Researcher: The target is Ragulator complex protein LAMTOR5: MESTLEQHLDDTMKKPAVVGVLCTDQQGHNLGCRGSLTDEHGGVVSVLAKQAAALVKDPTDTPTVCLESESGNILVRSHGTITVAVHKIAS

The starting antibody Fv, numbered sequentially along each chain, is: VH: EVQLVESGAEVKKPGSSVKVSCKASGGSFRNFLGSWVRQAPGQGLEWMGRIILIYDFIRYAQKFQGRVTITADESTSTAYMELSSLRSEDTAVYYCARESPSKSGVYMAYWGQGTTVTVSS VL: QSALTQPASVSGSLGQSVTISCTGTSSDVEDLAGLSWYQQHPGKAPNLMIYDTNRASGVSNRFSGSKSGNTASLTISGLQAEDEADYYCSSLAEGVKSVFGGGTKLTVL

Predicted structure:
Amino acid sequence: MESTLEQHLDDTMKKPAVVGVLCTDQQGHNLGCRGSLTDEHGGVVSVLAKQAAALVKDPTDTPTVCLESESGNILVRSHGTITVAVHKIAS
Amino acid sequence: EVQLVESGAEVKKPGSSVKVSCKASGGSFRNFLGSWVRQAPGQGLEWMGRIILIYDFIRYAQKFQGRVTITADESTSTAYMELSSLRSEDTAVYYCARESPSKSGVYMAYWGQGTTVTVSS
Amino acid sequence: QSALTQPASVSGSLGQSVTISCTGTSSDVEDLAGLSWYQQHPGKAPNLMIYDTNRASGVSNRFSGSKSGNTASLTISGLQAEDEADYYCSSLAEGVKSVFGGGTKLTVL
Repeated sequence: MESTLEQHLDDTMKKPAVVGVLCTDQQGHNLGCRGSLTDEHGGVVSVLAKQAAALVKDPTDTPTVCLESESGNILVRSHGTITVAVHKIAS
Repeated sequence: EVQLVESGAEVKKPGSSVKVSCKASGGSFRNFLGSWVRQAPGQGLEWMGRIILIYDFIRYAQKFQGRVTITADESTSTAYMELSSLRSEDTAVYYCARESPSKSGVYMAYWGQGTTVTVSS
Repeated sequence: QSALTQPASVSGSLGQSVTISCTGTSSDVEDLAGLSWYQQHPGKAPNLMIYDTNRASGVSNRFSGSKSGNTASLTISGLQAEDEADYYCSSLAEGVKSVFGGGTKLTVL
């Protein structure tokens, strides 16, 4: 049987320096995750994406939130009805 | 200040296993990010696997998948690499390396002195 | 299988400059993410020289690194006898796996 979400999560984990990935719905419910990102991050990730969208004047523009720290970067972006967070160990 | 001290040389028979230790000092072990790298006589460096301890995240080179196991013991600040089903081709020096993040990845900032493993009949 | 290609050997005279190349030959290394360079003298562990294009702490300014497209270069100027060693590049591949180039033996004439 096919699982395109699980395949997407596995493919994302193969991208350079990726150690975590999380997908949520618009309410922050976990649709799937791998590695360093878990259920506990779903609410915060969805809120960050929503607040970033409110900062963009063009409603068709989809911003990316980049959280840079010494422990790596977390990139958060909405794609329609889902929000995707990717954690990279690069700094 | 960061130091990695590896276990002593080993002589093994084909079909057996070897477990090399790498005791880390001079830094927080909870944040240990490290790799095992081997070098057969007269050959180049060959990456075997990586552990990112804080995330319980381990990856192995495909060549060693199923034969290599990397673990860590926080109570002793020691990382381990175990290679099973040894063959004569596994004769090499085995290094541990502690890594640091760069802007685009990680790099092996500190190296153990190496552990010679000889596999002979 | 070496996804990073290095020349097997290079040589240069005392006081001159040499450049060692490292080329990513597959799609998962062609960005050279986590590029780094290591020097290894016979019987010794490798030593970090360059990470991305930055010199590691304590490394002489005679060593410099650059990257363009899928090719990286290590340049050693003012060659000295102690520069005679093996040099390896490394890059991330397939997420957080790594590969080494085949190594380059530098001979100082």

Modeller: Every structure and outcome here is a prediction, and none rests on measurement.

Researcher: What happens with VH G105W and VL G95D?

Modeller: Computed binding goes down. Originally, VL G95 makes backbone hydrogen bonds with target K14 and A17, while VH G105 grazes target I89 and A90. The candidate cannot be placed reliably. Replacing either glycine may crowd the interface or reshape a loop.

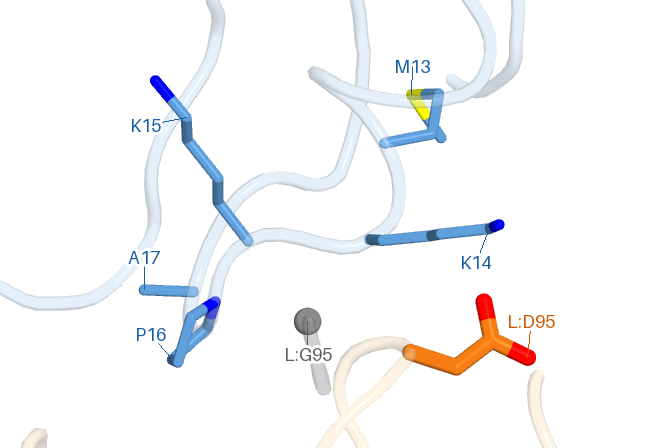
VL G95D is shown beside target K14 and A17, with the old side chain gray, the new one orange and target residues blue. Throughout, dashed lines are the polar contacts of just the one model drawn; only those that persist from model to model count as bonds in the text.

Researcher: How about VH Y55F with VH S102Y?

Modeller: This is expected to be a weaker binder. VH Y55 rests against target S36 and H87, and VH S102 bonds backbone to backbone with target S91. One mutation removes a hydroxyl and the other adds a ring, but without a dependable pose, the cause stays open.

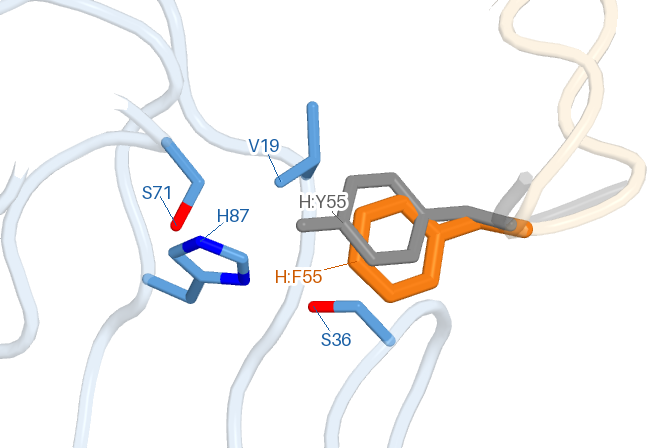
VH Y55F is overlaid on the baseline pose near target S36, S71 and H87.

Researcher: And VH S102L with VL G95Y?

Modeller: Computed binding drops sharply. Both original residues hold the target through their backbones, and their larger replacements leave no clear binding position. Such bonds need close approach, which bulk could obstruct.

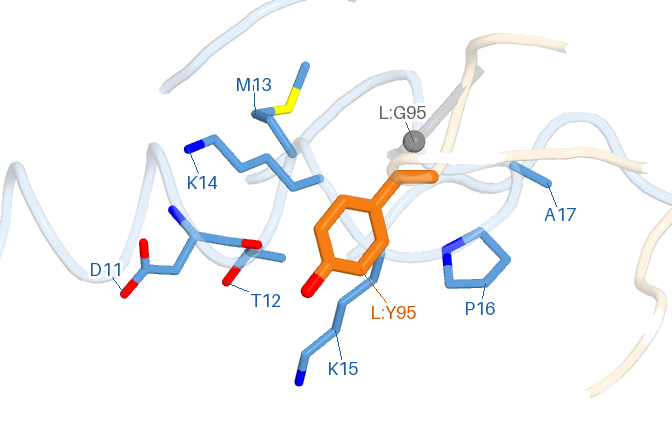
VL G95Y is laid onto the baseline pose beside target K14, P16 and A17.

Researcher: What if VL G95Y comes with VH G105V?

Modeller: That too is expected to be a much weaker binder. The glycines beside target A17 and I89 give way to a ring and a branched side chain, and no trustworthy pose emerges. The recurring tyrosine is a suspect, though never isolated.

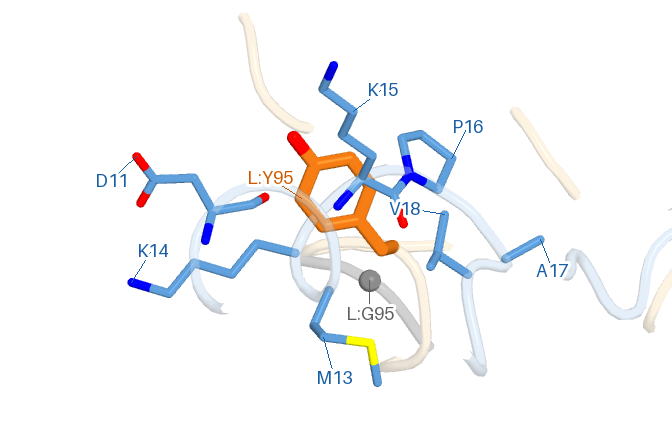
VL G95Y is superimposed on the baseline pose near target K14, A17 and V18.

Researcher: What do VH Y55K and VH S102R do?

Modeller: They send computed binding far down. Long, positive side chains replace the ring against target H87 and the serine beside target S91. The new contacts are uncertain, but lost ring packing or the cost of burying charge could contribute.

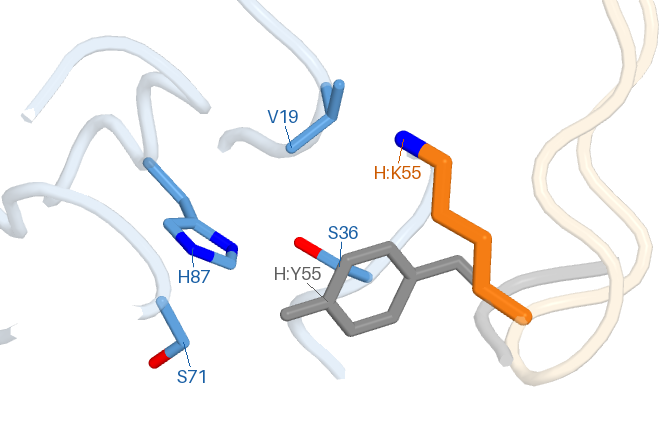
VH Y55K is overlaid on the baseline pose near target V19, S36 and H87.

Researcher: How does VH S102H with VL G95R fare?

Modeller: A far weaker binder is expected. The small residues bonded to target S91, K14 and A17 again grow, and the antibody has no convincing placement. With acidic, aromatic and basic replacements of VL G95 all in losing candidates, I suspect size or backbone shape matters more than charge.

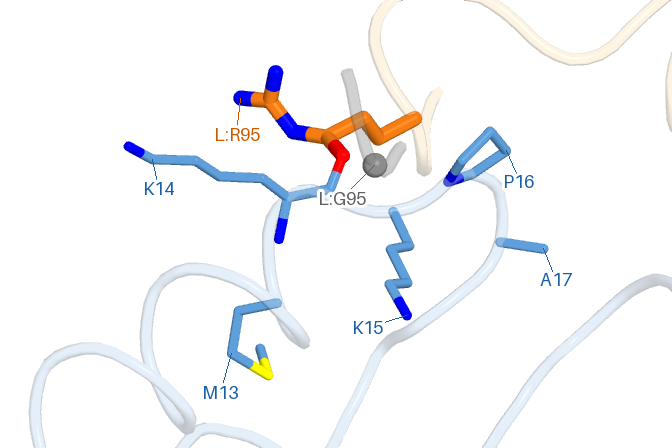
VL G95R appears with target residues M13 through A17.

Researcher: And VH S102F with VL A33F?

Modeller: Computed binding falls steeply. VL A33, in CDR-L1, sets its methyl group against target P16. A phenyl ring may not fit there, or where VH S102 meets target S91, but the pose is too uncertain to tell.

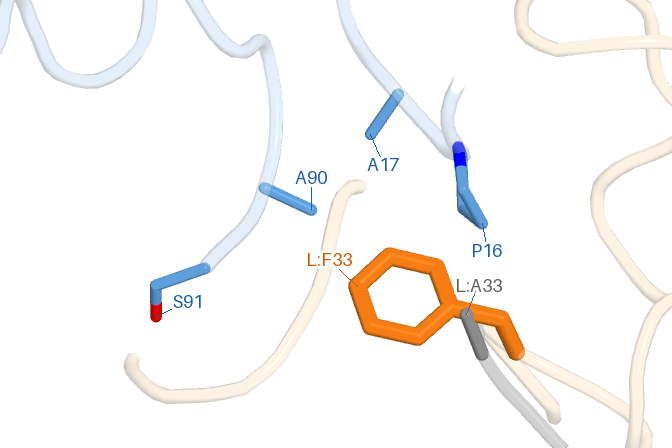
VL A33F is shown with target P16, A17, A90 and S91.

Researcher: What about VH V106L with VL V96I?

Modeller: This candidate is expected to be a stronger binder and becomes the baseline. VH L106 keeps the valine's contact with target I89. VL I96 still meets target A17, though no longer V19. Each side chain gains one carbon, which may improve the hydrophobic fit, but the contacts alone don't explain the gain.

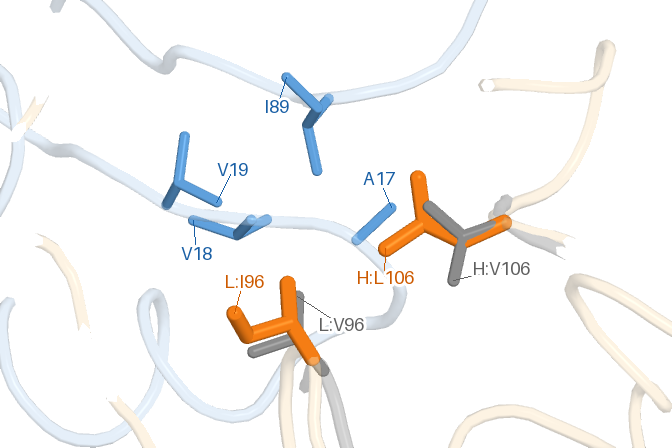
VL V96I and VH V106L appear with target A17, V19 and I89.

Researcher: What comes of VH F57Y and VH P101D?

Modeller: Computed binding is about level, so the baseline stays. Either ring at VH 57 covers target M13, V19 and G35, suggesting room for a hydroxyl. The aspartate gives up the proline's contact with target A90, and the bond from VH S102 to target S91 disappears, with no evident net cost.

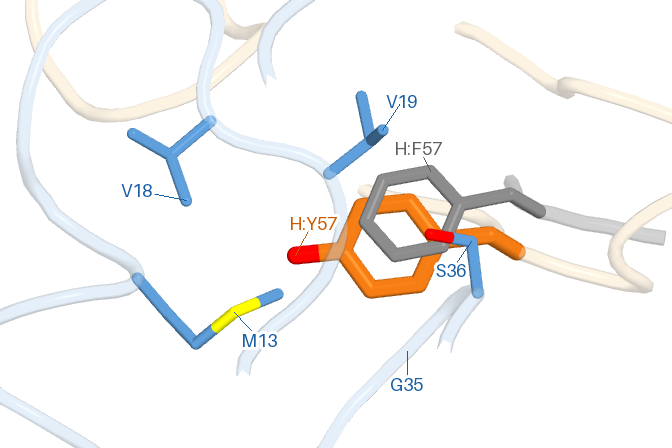
VH F57Y is shown with target M13, V19 and G35.

Researcher: And VH Y55S with VL I96W?

Modeller: Computed binding goes down a long way. In the baseline, VH Y55 lies against target S36 and H87 and hydrogen-bonds to target S71, while VL I96 sits on target A17. The candidate has no reliable pose. Serine may leave a gap, and tryptophan may overfill its site.

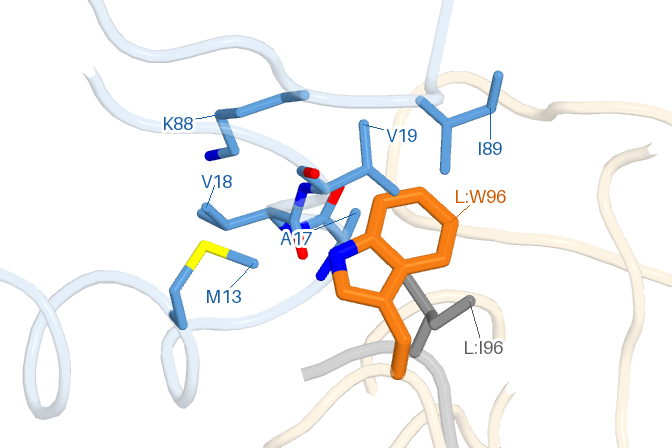
VL I96W is laid onto the baseline pose near target A17, V19 and I89.

Researcher: How do VH G105Q and VL I96V compare?

Modeller: Computed binding hardly moves, and neither is kept. Glutamine only brushes target I89 and A90, as glycine does, and valine retains target A17. VH S104 gains a backbone bond to target E70 and contact with target I89, and VH L106 reaches target A17, but VH S102 loses its bond to target S91. The result hints that VL 96 accepts either branched residue.

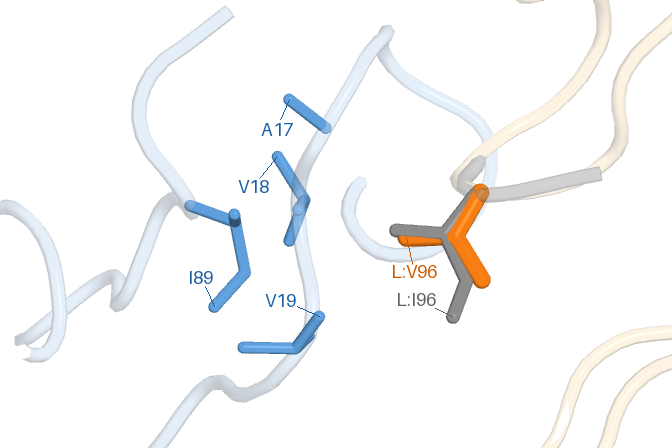
VL I96V appears with target A17, V18, V19 and I89.

Researcher: What about VH I52L with VL G95Y?

Modeller: It is expected to be a much weaker binder. VH I52 touches target I89, and leucine changes its branching. No credible pose results. Disturbing the backbone bonds from VL G95 to target K14 and A17 would fit the earlier candidates, though the leucine may contribute.

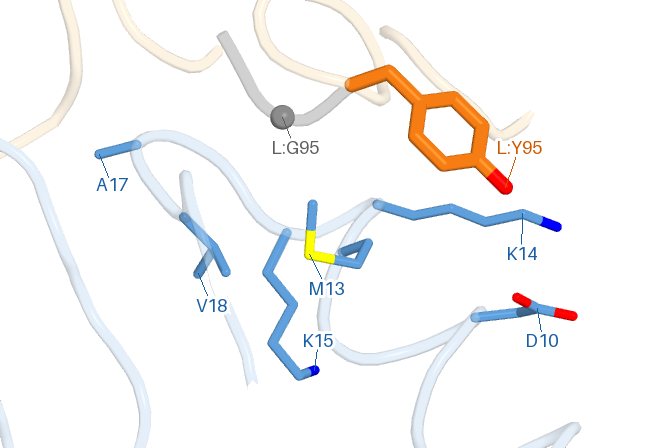
VL G95Y is shown with target M13, K14 and A17.

Researcher: And VH S104Y with VH G105E?

Modeller: Computed binding is essentially unchanged, and the baseline stands. Where the old residues only skim the target, tyrosine now lies against target S71 and I89, and glutamate against target A90. VH L106 also reaches target A17, while the bond from VH S102 to target S91 goes. The gains and loss may cancel.

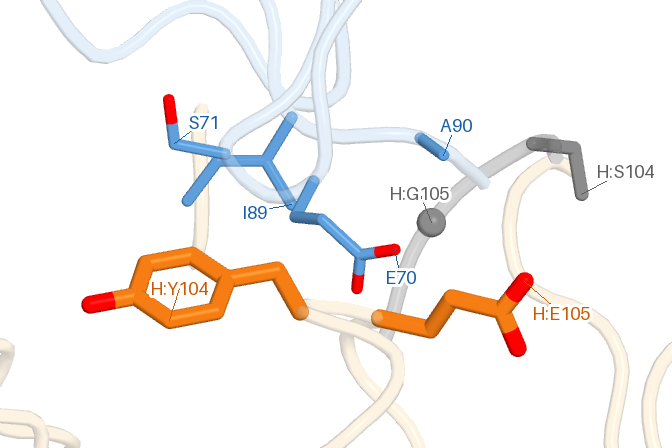
VH S104Y and G105E appear near target S71, I89 and A90, with the baseline laid onto the new pose.

Researcher: What happens with VH L33I and VH E99D?

Modeller: Computed binding goes up, and both join the baseline. Isoleucine at VH 33, in CDR-H1, touches target I89 less than leucine does, and neither acid at VH 99 has a lasting target contact. VH P101, however, gains contact with target S91. The shorter acid or shifted branch may help CDR-H3 settle, an indirect effect I can only infer.

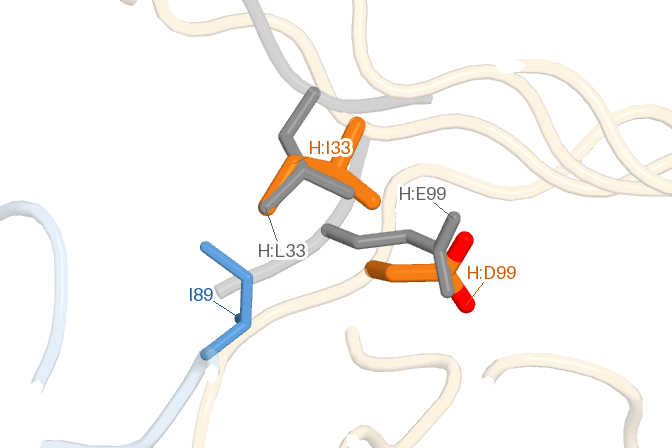
VH L33I and E99D are shown with target I89.

Researcher: How about VH I54R with VH S104D?

Modeller: A stronger binder is expected, making this the baseline. Neither old residue contacts the target consistently. Now the arginine lightly touches target S71, and the aspartate grazes target P16 and A17. Charged side chains may suit these peripheral positions by staying hydrated, but such faint contacts explain little.

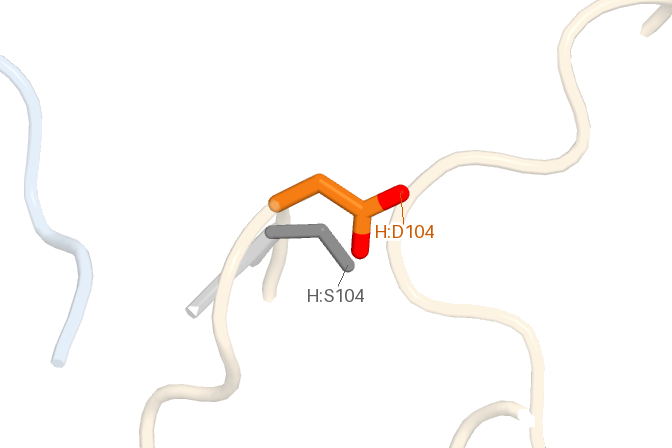
VH S104D is shown with no target residue near enough to draw.

Researcher: And VL A33S with VL E94Y?

Modeller: Computed binding goes down, so both are dropped. VL 33 still meets target P16, and VL 94 still meets target K14, so the cause may be chemical. Serine puts a polar group by the proline's nonpolar ring, and tyrosine removes a negative charge beside the lysine.

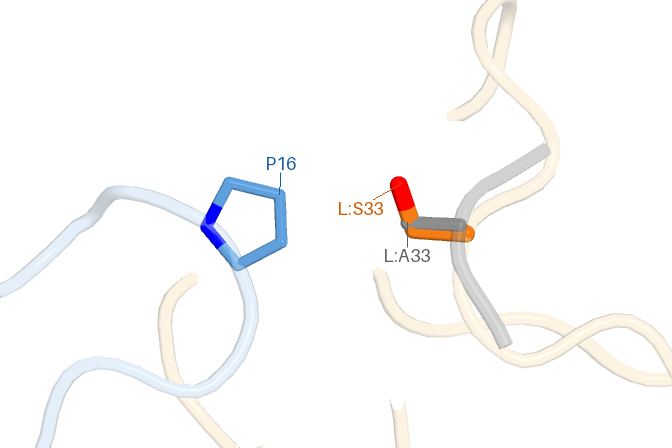
VL A33S appears beside target P16.

Researcher: What do VH Y55R and VH F57D give?

Modeller: This is expected to be a far weaker binder. The baseline's two CDR-H2 rings cover target S36 and H87, and target M13, V19 and G35. With charged replacements, the placement becomes uncertain. Aspartate seems especially ill suited to methionine and valine, though its effect isn't separated from the arginine's.

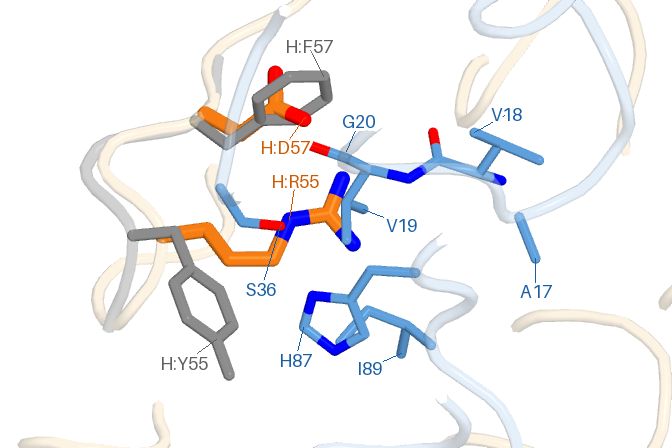
VH Y55R and F57D are overlaid on the baseline pose near target V19, S36 and H87.

Researcher: Which design is best overall?

Modeller: The one carrying VH L33I, I54R, E99D, S104D and V106L, plus VL V96I. It is expected to be a much stronger binder than the start, with moderate confidence in its modelled interface. Its sequence is: VH: EVQLVESGAEVKKPGSSVKVSCKASGGSFRNFIGSWVRQAPGQGLEWMGRIILRYDFIRYAQKFQGRVTITADESTSTAYMELSSLRSEDTAVYYCARDSPSKDGLYMAYWGQGTTVTVSS VL: QSALTQPASVSGSLGQSVTISCTGTSSDVEDLAGLSWYQQHPGKAPNLMIYDTNRASGVSNRFSGSKSGNTASLTISGLQAEDEADYYCSSLAEGIKSVFGGGTKLTVL

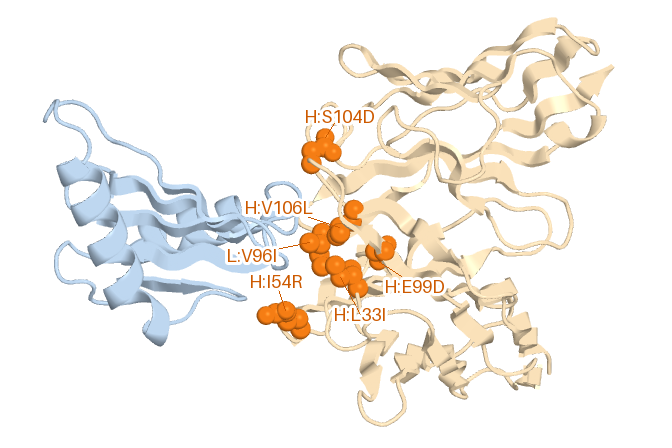
The whole final complex shows the target in pale blue, the binder in pale orange and side chains that differ from the start as orange spheres.

Researcher: What does this target want from a binder?

Modeller: The predictions favor aromatic rings in CDR-H2: tyrosine at VH 55 against target S36 and H87, and phenylalanine or tyrosine at VH 57 over target M13, V19 and G35. They favor medium aliphatic side chains elsewhere, with VH L106 on target I89, and VL L92 and I96 on target A17. VL A33 suits target P16, and acidic VL E94 suits target K14.

Backbone bonding appears to work best with glycine at VL 95, facing target K14 and A17, and compact VH P101 and S102 at target S91, although the serine's bond can be lost without a net penalty. Added charge is accommodated at the edge, at VH 54 and 104.

The predictions argue against replacing VL G95, putting bulk at VH 102 or VL 33, placing tryptophan at VL 96, or trading the CDR-H2 rings for small or charged residues. Because the mutations come in pairs, each single-position preference remains an inference.